Mutating a nanobody against a RimI-like enzyme

The target was the ribosomal protein S18 acetylase RimI-like enzyme from Kineosporiaceae.

Target sequence: MSVLRPAVPDDAPALAAVHVAGWRAGYRGLVRDDYLDALDPSAREARWRTTASGPDGVLVVEEDGALVALCAFGPCRDDDLPDEAGEVRSLYVLPEHWGTGVGGRLLAAATAELLAVGADEPPVLWALTGNTRARRFYERRGWHPDGTTRVVERAELDGVPAVTFPEVRHRLTAAGAQE

Starting nanobody, numbered sequentially along the chain: EVQLVESGGGLVQPGGSLRLSCAASGFSFSEFNFIHWVRRAPGKGEELVARISPFFLRTYYADSVKGRFTISADISKNTAYLQMNSLRVEDTAVYYCARSVLLGSSVEDLSGLDHWGQGTLVTVSS

Predicted complex (target, then binder):
């Protein structure tokens, strides 16, 4: 049985597991292997518990009682855009569920939440520049690069050096908003 | 079975206030959904009045009611509310509570509403 629902704080261990599994599967070849291998789901549980308790949104897909995907979203954090534009902050699907429509369902639901306030500015998301799979997935659903880029740094993990990677910002077009 | 039951309608003078309630059963506000208040004035079509995402508390209001009406939701009671202040004669209508799990092609598009209550009459008259 497949269920799309808001996350709750008790989901924190499962959210952390999906998050780390999504990084390991989705970023292989884009982020250093030693960094991916050093990720620890238990170290992220508290942050996910806080996020699921807070004003920002997290949606999940549950298959047969187990979380298989998550999408986090909330106010836009970019300095050049108003908060009410909204942002899809992360989208992770367990590799076994790639190509099953789960990611598309989550993105559509998170987008509906962001659009519900009727803001004039379209929402944003950031994707790793080299992540061709994710960028094609977003572009097929009406999200297109807006010309803005950044370099993101993630802090060192227990003696494993920090990583940096470039990202491209995407905006939802009016055609994609009609879904 | 999904059900939405409105209450709180009645006769009120211009400038007055009313609070409508929408009690939901057959689903929970803790799930992914949107709750809408829609009104139909005599001889008019349906107009979206307000919408709320009950779990995430995102709201939308039609321009005709901004600043006068407030939508809210109480998850523990599985009930949504519409507080209507500074009522005008043109607010006279049957008010419906309706649910969606998707939104239509625009914020005002009502095509995504999958369940409707039976409505409650609000009459604003001196």

All structures and binding outcomes below were computed by a prediction model, and none was measured.

1. Introduced into the binder's CDR1, F32L left predicted affinity about the same. The phenylalanine had rested against target L4, L59, A109 and E113, whereas leucine reached only E113, and binder R58 lost its salt bridge to that glutamate. Neither the ring nor the salt bridge seemed essential. The starting design remained the baseline.

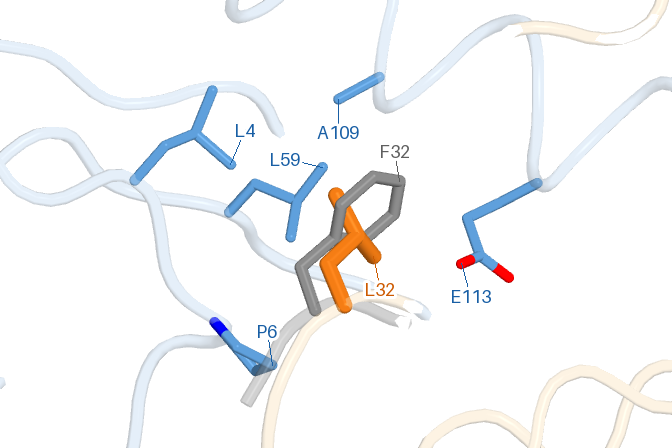
F32L is shown with the old side chain in gray, the new one in orange, and target L4, P6, L59, A109 and E113 in blue. These views use one predicted model apiece and draw its polar contacts as dashes; a bond that most other predictions lack is treated as absent in the text.

2. Once E31Q and R51P were made, the binder was predicted to bind far more loosely, and the mutant could not be placed reliably. In CDR1, E31 had only grazed target P6, but R51 in CDR2 had lain against target A116 and hydrogen-bonded to its backbone. Proline cannot donate that bond and can distort a strand, making R51P the likelier cause, although it was not tested alone.

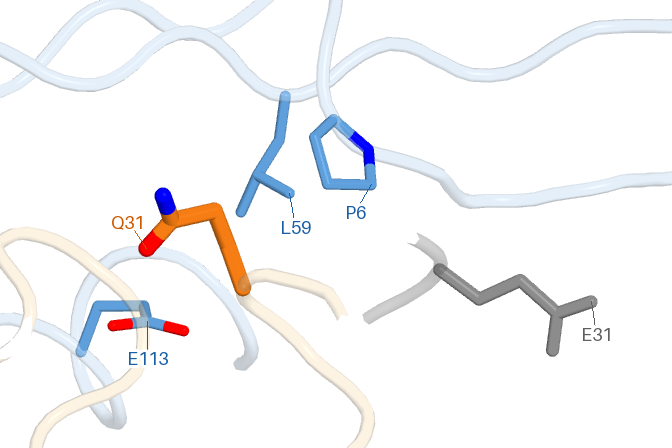
E31Q is overlaid on the baseline pose near target P6, L59 and E113.

3. When it came to E31L with R58H, predicted binding got much worse, with no dependable pose. Binder E31 was peripheral, but R58 in CDR2 had contacted target F73, E113 and V117, engaging both the backbone and the charge of E113. A shorter, mostly neutral histidine probably could not do that job, though E31L may have contributed.

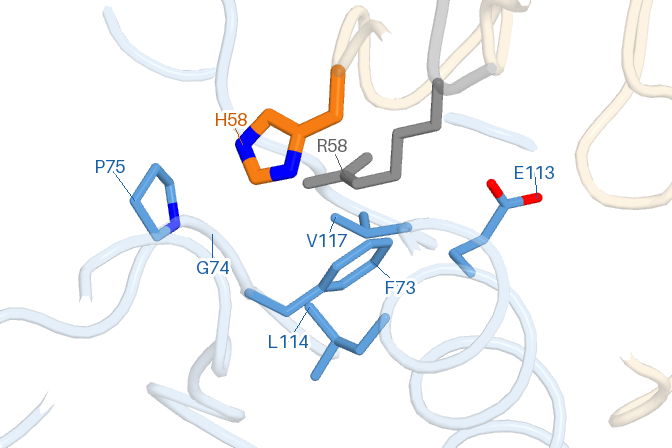
R58H is shown with target F73, E113, L114 and V117.

4. Bearing S30N and R58L, the binder was expected to bind far less strongly, and no convincing complex emerged. S30 in CDR1 had merely brushed target P6. Leucine at binder position 58 offered a nonpolar surface but none of arginine's polar bonds to target E113. That was a plausible cause, though its effect could not be separated from that of S30N.

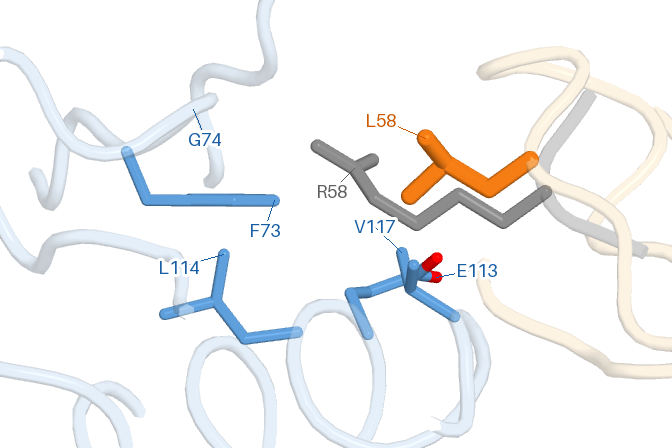
R58L appears beside target F73, E113, L114 and V117.

5. Placed in CDR1, F32Q improved predicted affinity. Glutamine gave up the ring's contacts with target L4 and A109, stayed against L59 and formed a hydrogen bond to E113. Binder L102 also settled against target A108. Since leucine had made little difference here, the gain probably came from the polar amide rather than from removing the ring. This mutant became the baseline.

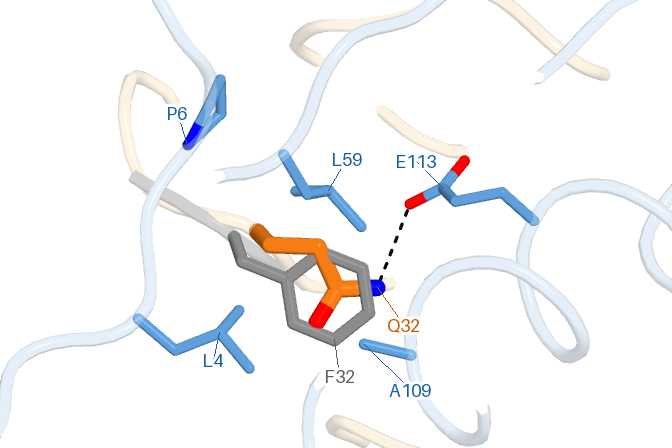
F32Q is shown among target L4, P6, L59, A109 and E113.

6. With S105L and S106D in CDR3, the binder was predicted to bind more tightly. Neither serine had made lasting contact, but L105 reached target L172, T173, A174 and A175, while binder D106 remained unengaged. Binder R51 and R58 gained hydrogen bonds to the backbones of target L115 and D56, respectively. The added nonpolar contact was a reasonable explanation, but the mutations were only tested together, and both entered the baseline.

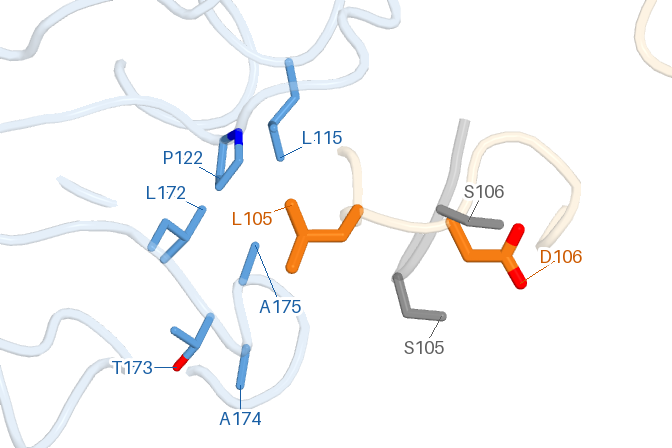
S105L and S106D are shown near target L115 and L172 to A175, with the previous binder overlaid on the new pose.

7. As for L102V with V107I in CDR3, modelled binding got worse. The shorter valine lost leucine's contact with target A108, while isoleucine only skimmed target G118, as its predecessor had. Binder L105 picked up target L115, but the pair was still a net loss, perhaps because position 102 needed leucine's reach.

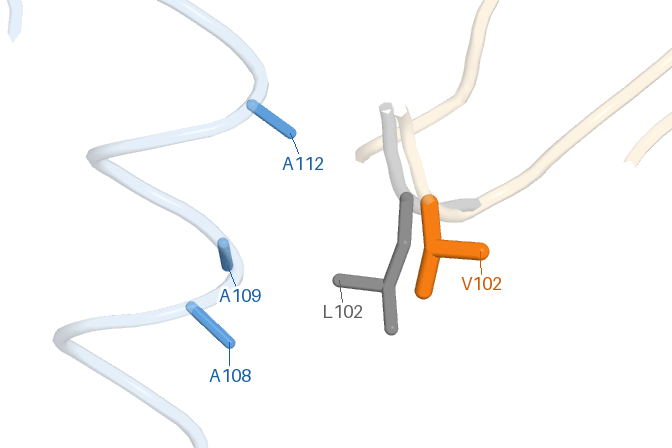
L102V is drawn with target A108, A109 and A112.

8. Carrying R58G, the binder had a far weaker predicted hold on the target. Arginine had hydrogen-bonded to the backbones of target D56 and E113 and pressed against F73, E113 and V117. Glycine hardly reached even target A116, and binder R51 lost its grip on target L115 and A116. This single mutation showed that R58 mattered in its own right, possibly also by steadying the rest of CDR2.

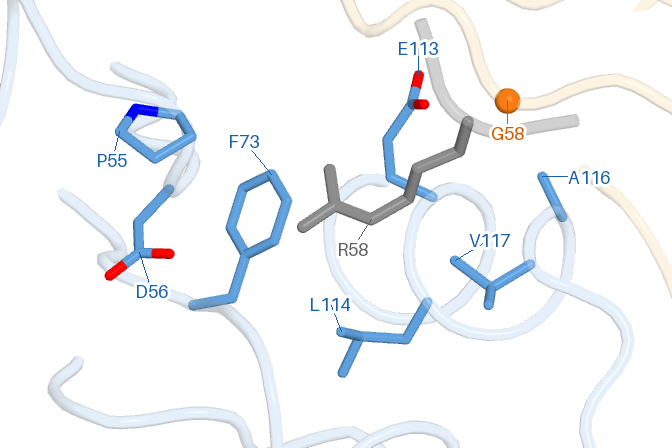
R58G is shown with target D56, F73, E113, A116 and V117.

9. Introducing Q32P severely compromised predicted affinity and left no trustworthy pose. In the baseline, binder Q32 touched target L59 and A109 and hydrogen-bonded to E113 and the A109 backbone. Proline could supply neither bond, and its rigid ring may also have reshaped CDR1.

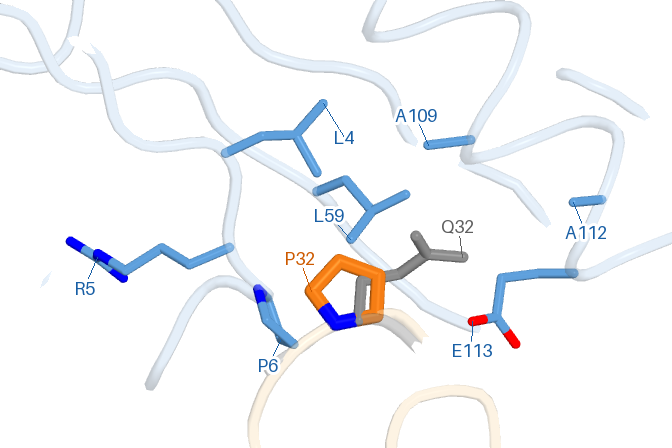
Q32P is overlaid on the baseline pose beside target L59, A109 and E113.

10. Once F34Y was made in CDR1, the binder was expected to bind more loosely. Tyrosine kept the ring's contacts with target A112, E113 and A116 and added a hydrogen bond to E113. Binder F55 gained contact with target L59 and E113, and binder V107 with target G118. However, binder Q32, R58 and L102 let go of target L59, D56 and A108, respectively. Accommodating the hydroxyl apparently cost more than its bond returned.

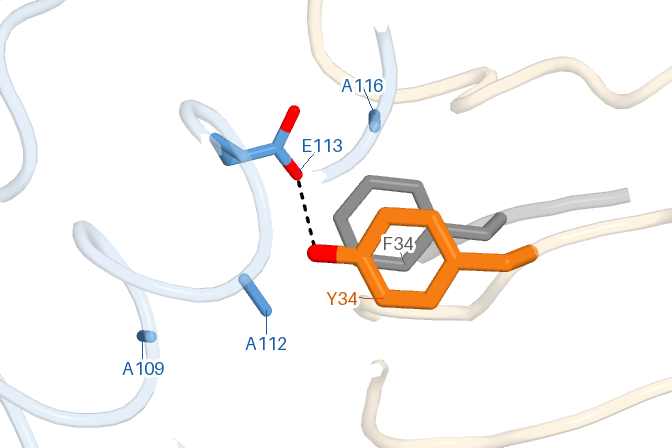
F34Y appears against target A109, A112, E113 and A116.

11. In the case of Q32N, computed binding got much worse. Asparagine kept none of glutamine's contacts with target L59, A109 and E113, and the binder shifted position. It carries the same amide on a chain one carbon shorter, so it probably could neither reach glutamine's partners nor offer the nonpolar contact of leucine or phenylalanine.

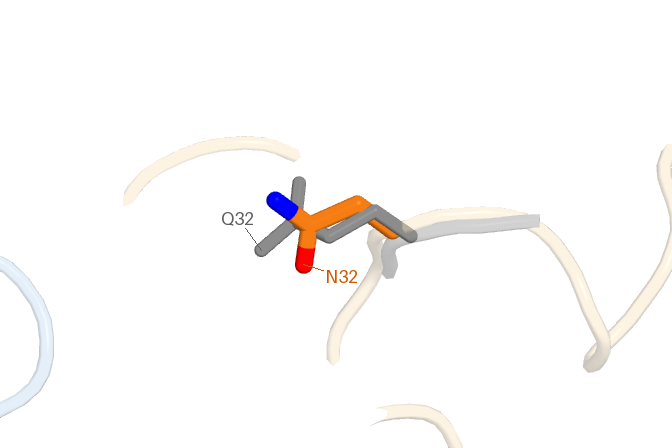
Q32N is shown with the previous binder overlaid on the new pose and no target residue close enough to draw.

12. Bearing F34R, the binder was predicted to bind far less strongly, and its placement became uncertain. Binder F34 had covered target A112, E113 and A116. Despite the nearby glutamate, a long, charged side chain was presumably a poor match for the small methyl groups on this helix face.

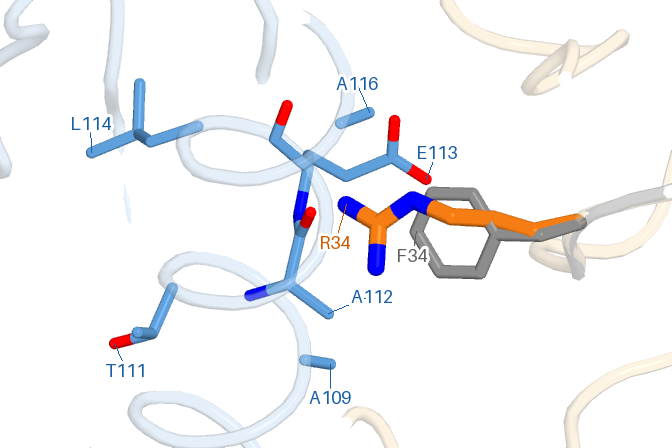
F34R is overlaid on the baseline pose near target A109, A112, E113 and A116.

13. Introduced together into CDR3, L103A and G104L sharply reduced predicted affinity. L103 had spanned target A112, L115 and A116, and alanine retained only A112. Binder G104 had lightly touched target L115 and A175, and its replacement found no stable partner. Binder Q32, R58 and L102 also lost target L59, D56 and A108, respectively. Lost nonpolar contact, lost glycine flexibility or both could have been responsible.

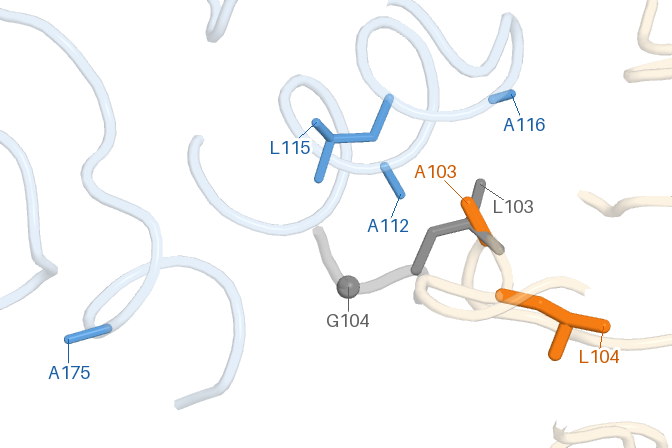
L103A and G104L are shown with target A112, L115, A116 and A175.

14. With G112Y in its CDR3, the binder was modelled as binding more tightly. Neither glycine nor tyrosine made persistent contact with the target, so direct interactions did not explain the gain. Binder L105 did add a contact with target L115, which might reflect a change in how the loop was supported. G112Y joined the baseline.

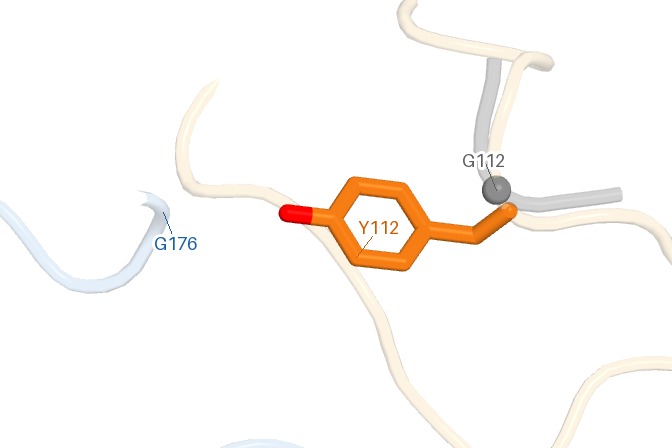
G112Y is drawn with target G176.

15. When it came to L102F, predicted binding got far worse. Phenylalanine sat against target A108 as leucine had, while binder R58 lost its hydrogen bond to the backbone of target E113. The bulkier ring may have nudged the binder out of alignment, although the contacts did not fully explain so large a drop.

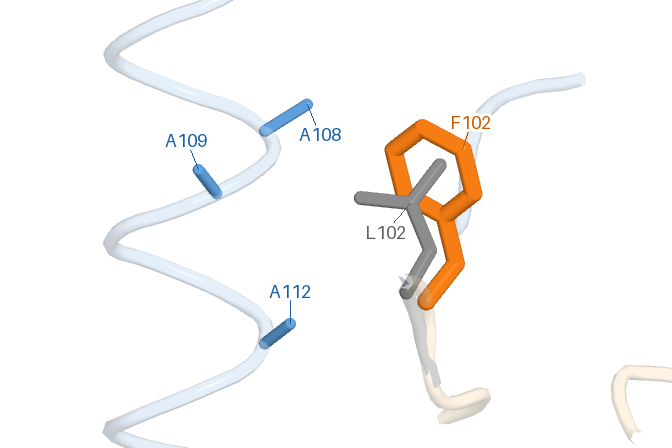
L102F appears beside target A108, A109 and A112.

16. Carrying S30N in CDR1 and V101T in CDR3, the binder was expected to bind much less strongly, with no credible pose. The original residues had made only glancing contact with target P6 and A112, respectively, so an effect on loop shape was possible. Both mutants containing S30N fared badly, but neither isolated it.

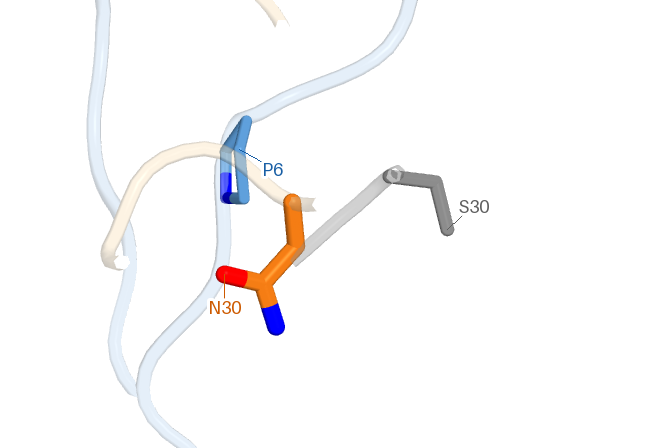
S30N is overlaid on the baseline pose near target P6.

17. Placed in the binder's CDR3, L113I left predicted affinity essentially unchanged. Neither residue engaged the target consistently, which fitted a mild swap between similar side chains outside the interface. The baseline kept its leucine.

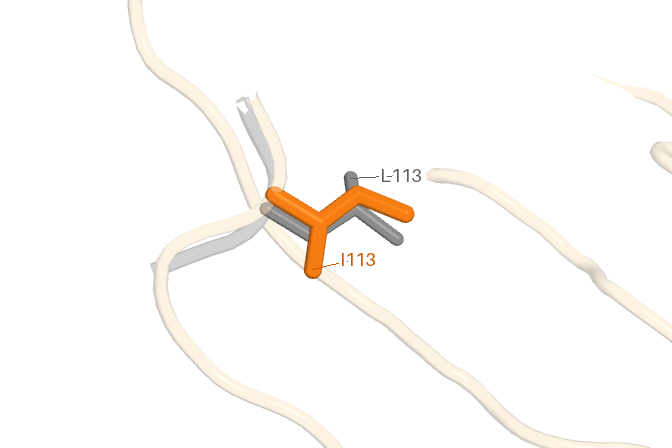
L113I is shown with no target residue close enough to draw.

The best design was mutant 14, which carried F32Q, S105L, S106D and G112Y. It had a confidently modelled interface and was predicted to bind far better than the starting nanobody.

Final sequence: EVQLVESGGGLVQPGGSLRLSCAASGFSFSEQNFIHWVRRAPGKGEELVARISPFFLRTYYADSVKGRFTISADISKNTAYLQMNSLRVEDTAVYYCARSVLLGLDVEDLSYLDHWGQGTLVTVSS

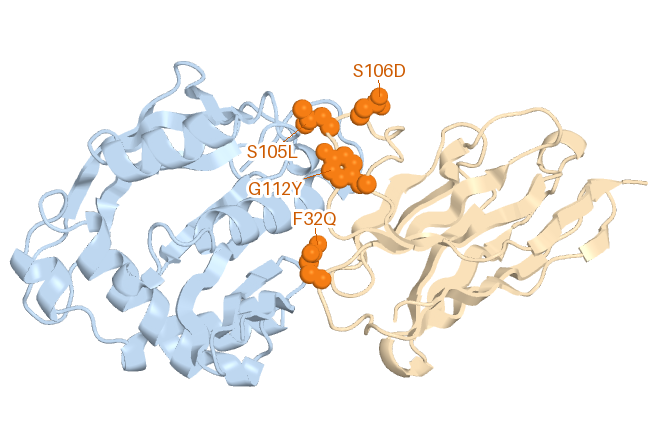
The final complex is shown with the target in pale blue, the binder in pale orange and the side chains that differ from the start as orange spheres.

Overall, the predictions favored a binder that covered the target helix from A108 to A116 with nonpolar side chains while hydrogen-bonding to E113 and to the backbone near the helix end. On the binder, the polar work fell to Q32 and S53, which bonded to target E113, and to R51 and R58, which bonded to the backbone. The preferred nonpolar cover was phenylalanine at binder position 34 and leucine at 102, 103 and 105, with the last extending to target L172 through A174. The evidence for positions 51, 103 and 105 came only from paired mutations. Binder F55, F56 and Y60 added aromatic contacts around target P6, F73 and G118 but were never varied, and tyrosine at binder position 112 seemed to help indirectly.

The predictions argued against removing R58, putting proline or asparagine at binder position 32, adding a hydroxyl or charge at 34, or enlarging 102. Pairs that shortened binder L102 or L103, or replaced R51, were also disfavored. Reach appeared to matter as much as chemical type, and a new hydrogen bond was no advantage when it came at the expense of established contacts.